# Designing a Binder for a USP8-like Hydrolase: Worked Problems

The target is a helical stretch of ubiquitin carboxyl-terminal hydrolase 8-like, a member of a family that removes ubiquitin from other proteins. The binder is a 75-residue minibinder. Structures and binding outcomes alike are computed here, not measured.

Target sequence: MPAVSSGVKDLYLSTNLGDLNKKAEVKPDKINTKSYVQSACKIFKAAEECRLDGDEEKAYVLYMKYLTVYDLIKKRPDFKQQQEFFLSLLGPTSFKKAIEEAEKLSESLKLRYEEVEVRKKLEEKERQEEKKRREDKVEKDGGRASPKGGKEIKKVKEQKELKNGPSIGEDGNQQTD

Starting binder sequence: SNETMRELRKMDMFLRIMRKLLILDAEANREIKAVLAANGNKLTPDVRRQIGAITARYYRGYDEVVEEEEAKFRQ

Predicted complex (target, then binder):
């Protein structure tokens, strides 16, 4: 029964988590702490809306942006003097929720981006194999004998399994400590 | 690439710091509430001094968390 569709939006915003983190960066600016707090509240609400819409990329960016702004607000001198007031606006529940959701989204998006990269590599490999078959056909039809030892058109695959391997990227996701 | 893996490790470090900060926030807020409750919720000069000490300890703890995690990241 195909009742497992998630309602999650297709990837559209980025190709990797590193780029999403860059989109979550906050520019230093000169606005007061109250304006930062108000912005943080709006960012959190928007993150929740995006999450409920299934927009994982935008939700992740907004949750990470919220956490970044939260951290910057906590370090400002006027926040330290008005701590009770600003904490009532930010709410520790929202801080906890943003951490939890950002962690979930990072794991989901990591796997999703890796799956796309694996698929792209396989599609590129198939295009190169088809191009080679067309070149070999033209050479043969053009009257050139092809007693070459390179007649294996496939079977020279890396041992990459297509099934259940969305994290098998060779582009830098093999870091282990 | 090495840059991509470094950015992923930075993200993981940032979220770990946020988790530890959450714990420090809860501890500081509990202590502040206790000081206020013990003083009839009045912000006398002595109560403000006590809250200031709690807040200062919180920020020292925060700096220590960041330093520790950044040291691990450099390893």
């Amino acid at each position: 029964m195909p009742a497992v569709s998630s309602g999650v939006k297709d990837l559209y915003l980025s190709t990797n988590l590193g780029d999403l983190n860059k989109k979550a960066e906050v520019k230093p600016d000169k606005i007061n702490t109250k304006s930062y707090v108000q912005s943080a509240c709006k960012i959190f609400k928007a993150a929740e809306e995006c999450r409920l819409d299934g927009d994982e990329e935008k939700a992740y960016v907004l949750y990470m942006k919220y956490l970044t702004v939260y951290d910057l607000i906590k370090k400002r001198p006027d926040f330290k003097q008005q701590q009770e007031f600003f904490l009532s606006l930010l709410g520790p529940t929202s801080f906890k929720k943003a951490i939890e959701e950002a962690e979930k989204l990072s794991e989901s998006l990591k796997l999703r981006y890796e799956e796309v990269e694996v698929r792209k590599k396989l599609e590129e490999k198939e295009r190169q194999e088809e191009k080679k078959r067309r070149e070999d056909k033209v050479e043969k039809d053009g009257g050139r004998a092809s007693p070459k030892g390179g007649k294996e058109i496939k079977k020279v695959k890396e041992q990459k399994e297509l099934k259940n391997g969305p994290s098998i990227g060779e582009d830098g996701n093999q870091q282990t400590d | 690439s090495n840059e991509t893996m470094r950015e992923l490790r930075k993200m993981d470090m940032f979220l770990r710091i946020m988790r530890k900060l959450l714990i420090l926030d809860a501890e500081a807020n509990r202590e502040i509430k206790a000081v206020l409750a013990a003083n009839g919720n009045k912000l006398t000069p002595d109560v403000r001094r006590q809250i200031g000490a709690i807040t200062a300890r919180y920020y020292r703890g925060y700096d220590e968390v960041v330093e520790e995690e950044e040291a691990k990241f450099r390893q």

In the model of the starting design, helix 1 of the binder supplies a greasy face. L8 and M11 meet the target's L17, F14 and L15 meet M64, and M18, L21 and L22 gather around F95. Charged residues flank this face: R19 pairs with the target's E103, and D25 pairs with K74 while hydrogen-bonding to Y70. Helix 2 adds three tyrosines, Y58, Y59 and Y62, beside the target's lysines K74, K75 and K80. Each candidate below changes the best design so far, which at first is this one.

## 1. L8->E / L15->E

Problem: Does the L8->E / L15->E variant enhance predicted binding of the binder to the target?

Solution: No, predicted binding drops sharply, and the starting design remains the best so far. Both leucines sit on helix 1, L8 against the target's L17 and L15 against M64. With glutamates there, the model finds no dependable placement for the binder. Probably two charges are poorly suited to greasy surroundings, though the pair cannot show which replacement matters more.

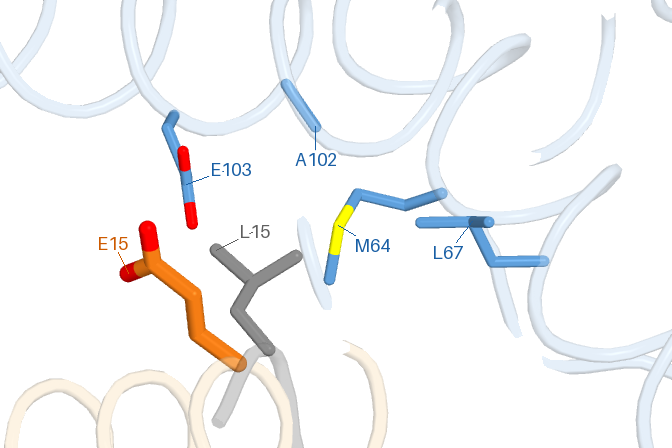
Close-up of L15->E laid onto the earlier design's pose, with the old side chain gray, the new one orange and the target's M64, L67, A102 and E103 blue. In every panel, a dashed line is a polar contact in that particular model; some don't hold up in repeat predictions, and the text doesn't count them.

## 2. M11->H / L21->F

Problem: Is predicted binding impaired by M11->H / L21->F?

Solution: Yes, it is impaired, and neither replacement is kept. On helix 1, M11 touches the target's L17, N21, Y60 and S106, while H11 reaches only N21 and M64. L21 rests on F95, but F21 loses that contact and only grazes D71. On helix 2, Y59 gains a hydrogen bond to Q83, while Y62 loses its hydrogen bond to D71 and its packing against K75. The loss of contact on both helices is a likely reason, but the two replacements cannot be separated.

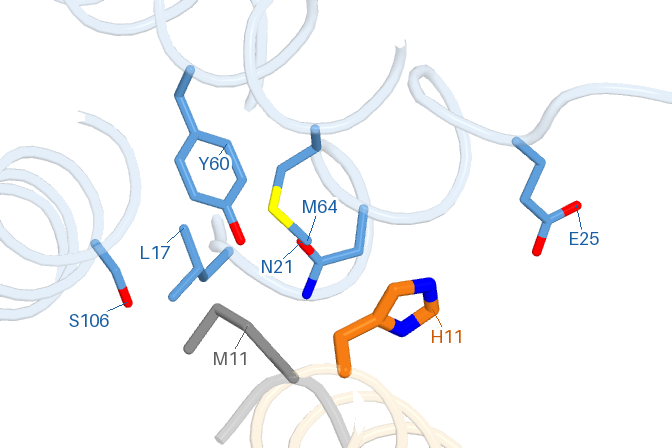
Close-up of M11->H with the target's L17, N21, E25, Y60, M64 and S106.

## 3. Y62->R

Problem: Frankly, is Y62->R expected to be bad news for binding?

Solution: No, it is neutral news: predicted binding is about the same, and the best design so far keeps its tyrosine. Y62, on helix 2, hydrogen-bonds to the target's D71 and K75 and lies against K75. R62 forms a salt bridge with D71 and still lies against K75, although their like charges are close. The attraction to D71 may roughly offset that repulsion.

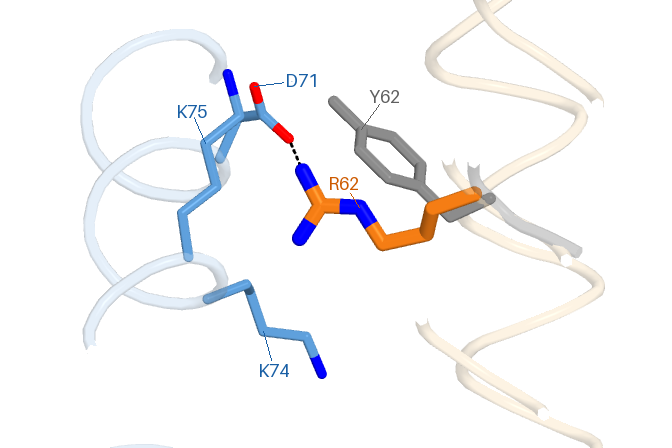
Close-up of Y62->R with the target's D71, K74 and K75.

## 4. F14->K / D25->N

Problem: I would be grateful to learn whether the F14->K / D25->N variant is expected to keep, gain or lose binding to the target.

Solution: It is likely to lose binding, and by a large margin, so both replacements are dropped. F14 sits mid-helix 1 against the target's M64, L67 and T68; D25, near the helix's end, has a salt bridge with K74 and a hydrogen bond to Y70. The variant has no trustworthy modelled pose. K14 brings charge to a mostly greasy pocket, and N25 lacks the charge that pairs with K74; either could contribute.

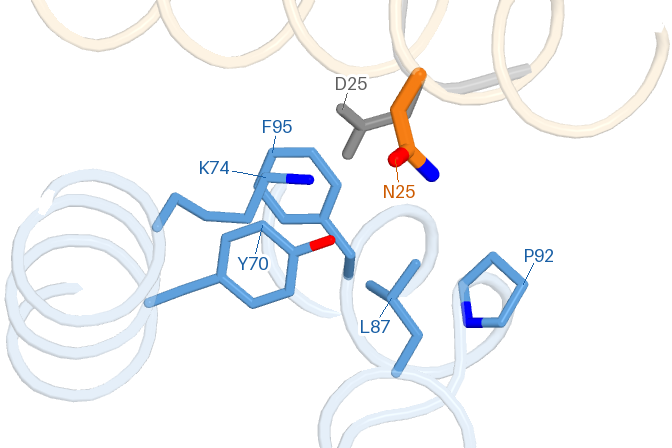
Close-up of D25->N laid onto the earlier design's pose, with the target's Y70, K74, L87, P92 and F95.

## 5. F14->Y

Problem: Assuming the F14->Y variant were built, would it be expected to beat the best design so far at binding the target?

Solution: Probably not; it is predicted to fall far short, and F14 stays. This replacement keeps the aromatic ring and adds only a hydroxyl, yet the model can no longer place the binder with confidence. The likely difficulty is a polar group facing M64 and L67, which would also fit the poor result with lysine here.

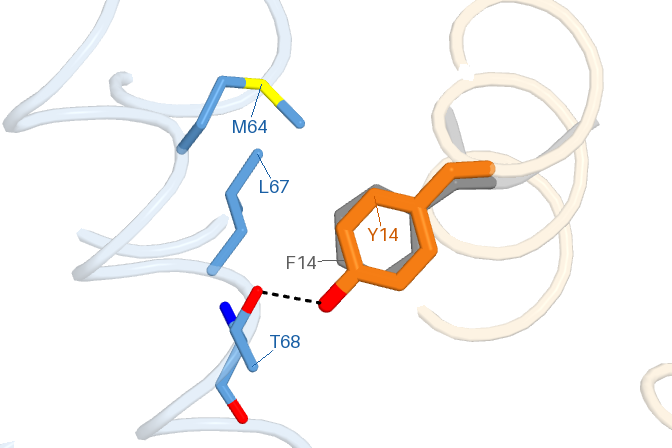
Close-up of F14->Y with the target's M64, L67 and T68.

## 6. F14->Y / M18->K

Problem: Does the F14->Y / M18->K variant enhance predicted binding of the binder to the target?

Solution: No, it reduces predicted binding greatly, and the best design so far is unchanged. M18 lies one helical turn beyond F14, touching the target's L67, D71, F95 and I99. Again no reliable pose emerges. F14->Y alone already gives this outcome, so the separate effect of M18->K stays unknown, though a charge among L67, F95 and I99 looks unpromising.

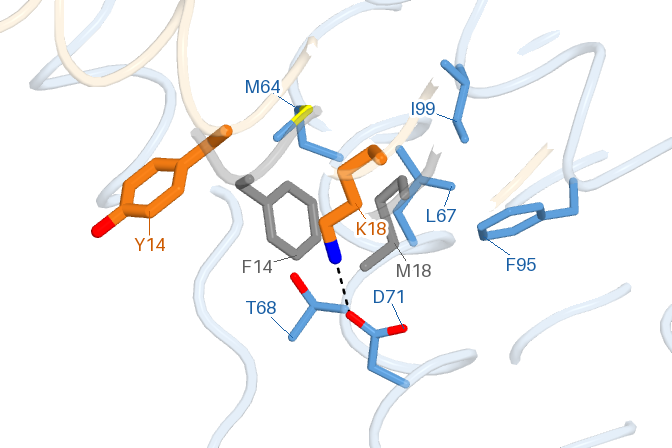
Close-up of M18->K and F14->Y with the target's M64, L67, T68, D71, F95 and I99.

## 7. M5->Q / D25->E

Problem: Is predicted binding impaired by M5->Q / D25->E?

Solution: Not at all; it is enhanced, and both replacements carry forward. Near the start of helix 1, neither M5 nor Q5 holds a lasting contact with the target. At position 25, glutamate keeps both of aspartate's interactions, the hydrogen bond to Y70 and the salt bridge with K74. The contacts therefore do not explain the gain, nor do they show which replacement earns it.

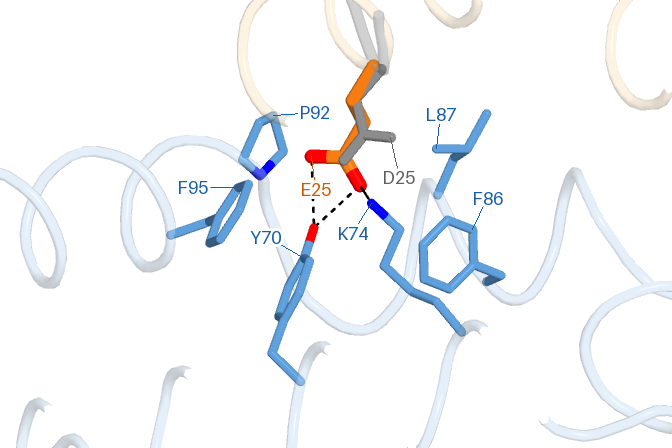
Close-up of D25->E with the target's Y70, K74, F86, L87, P92 and F95.

## 8. E7->T

Problem: To be blunt, is E7->T predicted to be bad news for binding?

Solution: No, it is neutral news, and the best design so far keeps E7. This residue lies near the start of helix 1 against the target's K22. The shorter, uncharged T7 gives up K22 and touches G18 instead. One modest contact replaces another, which may be why little changes.

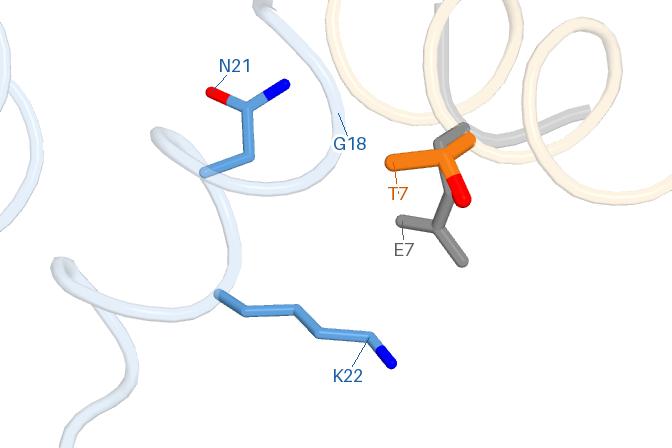
Close-up of E7->T with the target's G18, N21 and K22.

## 9. E25->M

Problem: Is the E25->M variant expected to keep, gain or lose binding to the target?

Solution: It is likely to lose binding, and heavily, so E25 remains. The binder's E25 holds the target's K74 through a salt bridge and Y70 through a hydrogen bond. M25 has neither and settles against P92 and F95. The new greasy contacts apparently do not repay the loss of an acid beside a lysine.

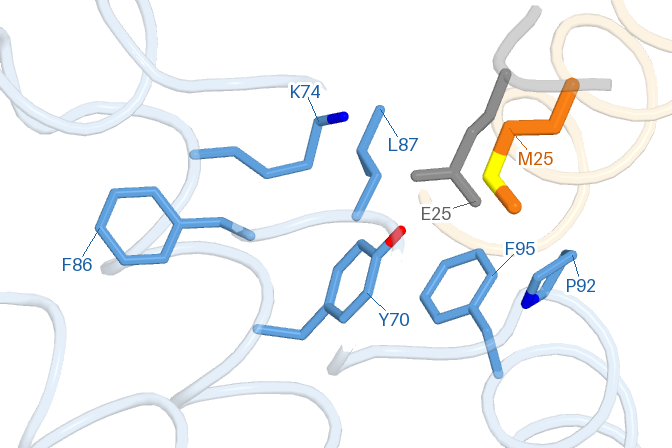
Close-up of E25->M with the target's Y70, K74, F86, L87, P92 and F95.

## 10. L8->I

Problem: If the L8->I variant were built, would it be expected to beat the best design so far at binding the target?

Solution: Most likely, yes, and I8 carries forward. The position still packs against the target's L17, as suits one greasy side chain exchanged for another of equal size. Nearby, the binder's T4 gains contact with N16. That extra touch may help, but it is thin evidence for the whole improvement.

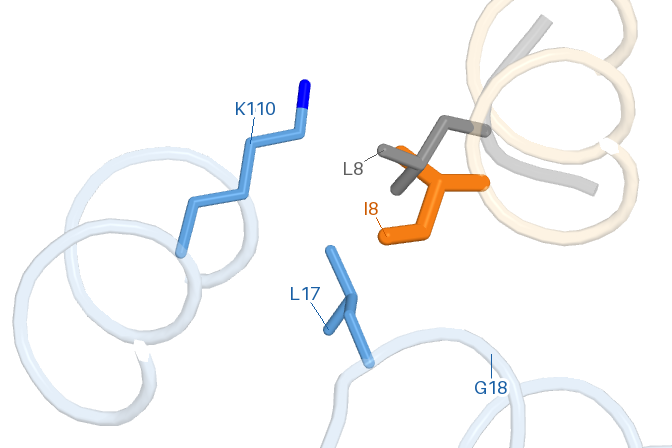
Close-up of L8->I with the target's L17, G18 and K110.

## 11. Y62->K

Problem: Does the Y62->K variant enhance predicted binding of the binder to the target?

Solution: No, it reduces predicted binding, and Y62 stays. K62 keeps no lasting contact with D71 or K75. Elsewhere, E25 loses its hydrogen bond to Y70, Y58 its packing on K74, and Y59 its hydrogen bond to K74's backbone. Repulsion from K75 is a plausible cause; R62 faces it too, but its modelled salt bridge with D71 may compensate.

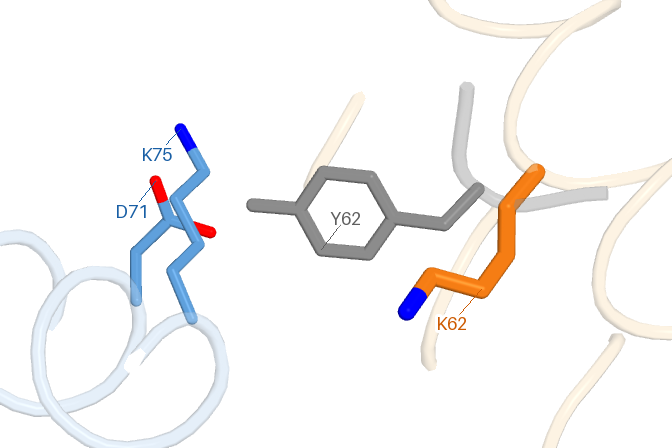
Close-up of Y62->K with the target's D71 and K75.

## 12. E7->W / M11->E

Problem: Is predicted binding impaired by E7->W / M11->E?

Solution: Yes, impaired, and neither replacement is kept. E7 touches the target's G18 and K22; W7 covers those plus N21 and E25, and its backbone hydrogen-bonds to N21. E11 stays against N21 and M64, as M11 does. The contacts, if anything richer, do not explain the loss. A charge beside greasy M64 may be unfavorable, but the pair leaves this open.

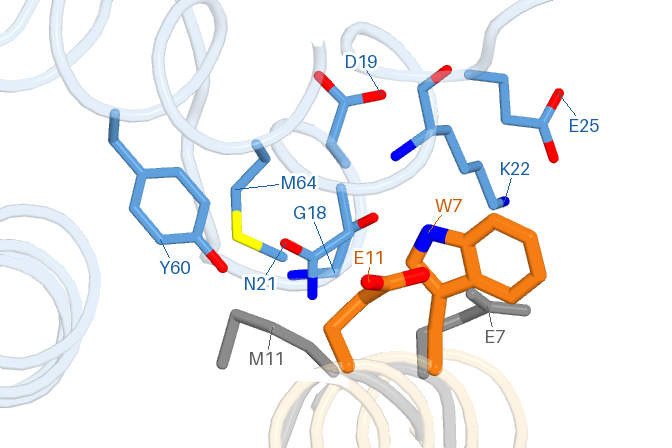
Close-up of E7->W and M11->E with the target's G18, D19, N21, K22, E25, Y60 and M64.

## 13. M11->G

Problem: Should we expect M11->G to be bad news for binding?

Solution: No, good news: predicted binding rises, and G11 carries forward. With no side chain, G11 only grazes N21 and M64, where M11 packs against both. The binder's E25 gains contact with the target's F95. Losing contact at position 11 does not explain a gain; perhaps a small residue simply suits this spot better.

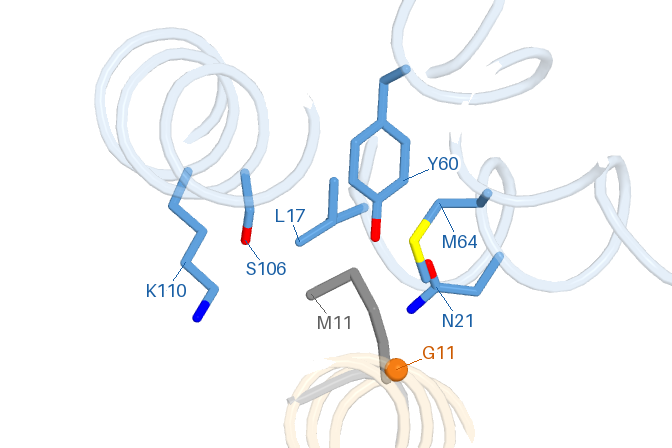
Close-up of M11->G with the target's L17, N21, Y60, M64, S106 and K110.

## 14. D12->Y

Problem: Is the D12->Y variant likely to keep, gain or lose binding to the target?

Solution: It is likely to keep it, with no clear gain, so D12 stays. D12, on helix 1, forms a salt bridge with the target's K110. Y12 gives that up for light touches on L17, S106, E107 and K110, and E25 loses its contact with F95. The scattered touches may make up for the lost charge pair.

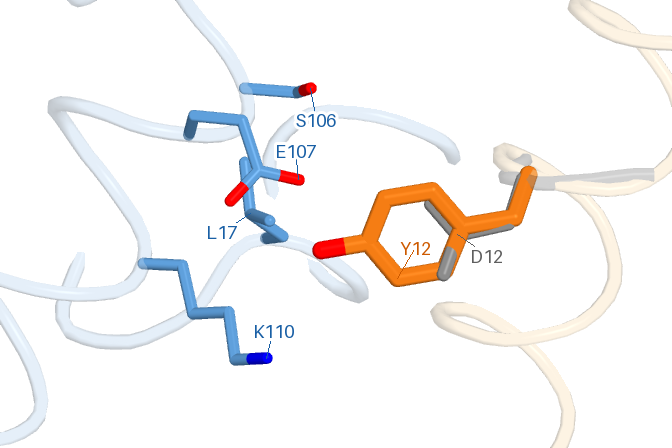
Close-up of D12->Y with the target's L17, S106, E107 and K110.

## 15. T4->Q

Problem: Would a T4->Q variant be predicted to beat the best design so far at binding the target?

Solution: Probably not; they would be about even, and T4 stays. At the start of helix 1, both T4 and Q4 rest against the target's N16. Both side chains are polar and uncharged, which fits the similar outcome.

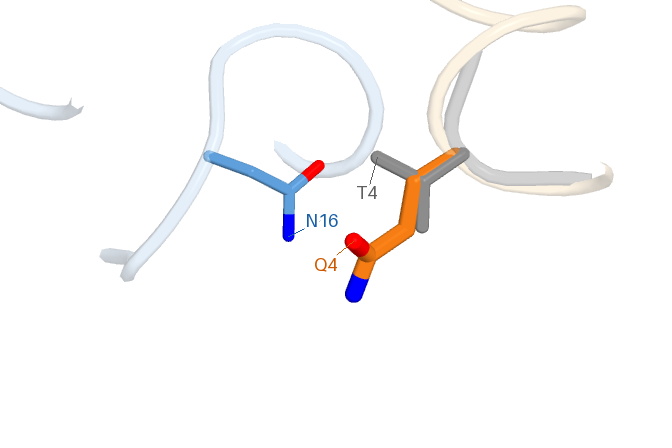
Close-up of T4->Q with the target's N16.

## The resulting design

The overall best is the design from candidate 13, carrying M5->Q, L8->I, M11->G and D25->E. Its predicted binding is far better than the starting design's.

Final binder sequence: SNETQREIRKGDMFLRIMRKLLILEAEANREIKAVLAANGNKLTPDVRRQIGAITARYYRGYDEVVEEEEAKFRQ

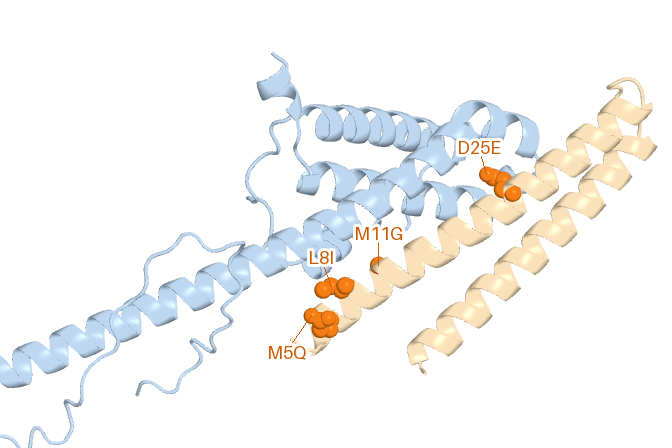
The whole final complex, with the target pale blue, the binder pale orange and the side chains that differ from the start shown as orange spheres.

## What this target wants from a binder

The predictions favor a greasy ridge on helix 1. Position 14 wants phenylalanine against the target's M64, L67 and T68: tyrosine alone is predicted to be very harmful, and lysine fails in a pair. Position 8 suits leucine or, better, isoleucine against L17. L15 and M18 also line this ridge, and charged replacements there appear only in failing pairs, so avoiding them is sensible but not proven.

Position 25 wants an acid for K74 and Y70. Methionine alone is predicted to fail badly; glutamate appears in an improved pair, so its edge over aspartate is uncertain. On helix 2, position 62 accepts tyrosine or arginine, both of which engage D71, but not lysine.

Position 11 favors glycine over methionine, while histidine and glutamate there are tested only in losing pairs. Positions 4, 7 and 12 tolerate the single replacements tried, so they offer freedom rather than a clear route to improvement. Above all, more contacts do not guarantee better predicted binding: keep the greasy ridge and the acid at 25 before filling space elsewhere.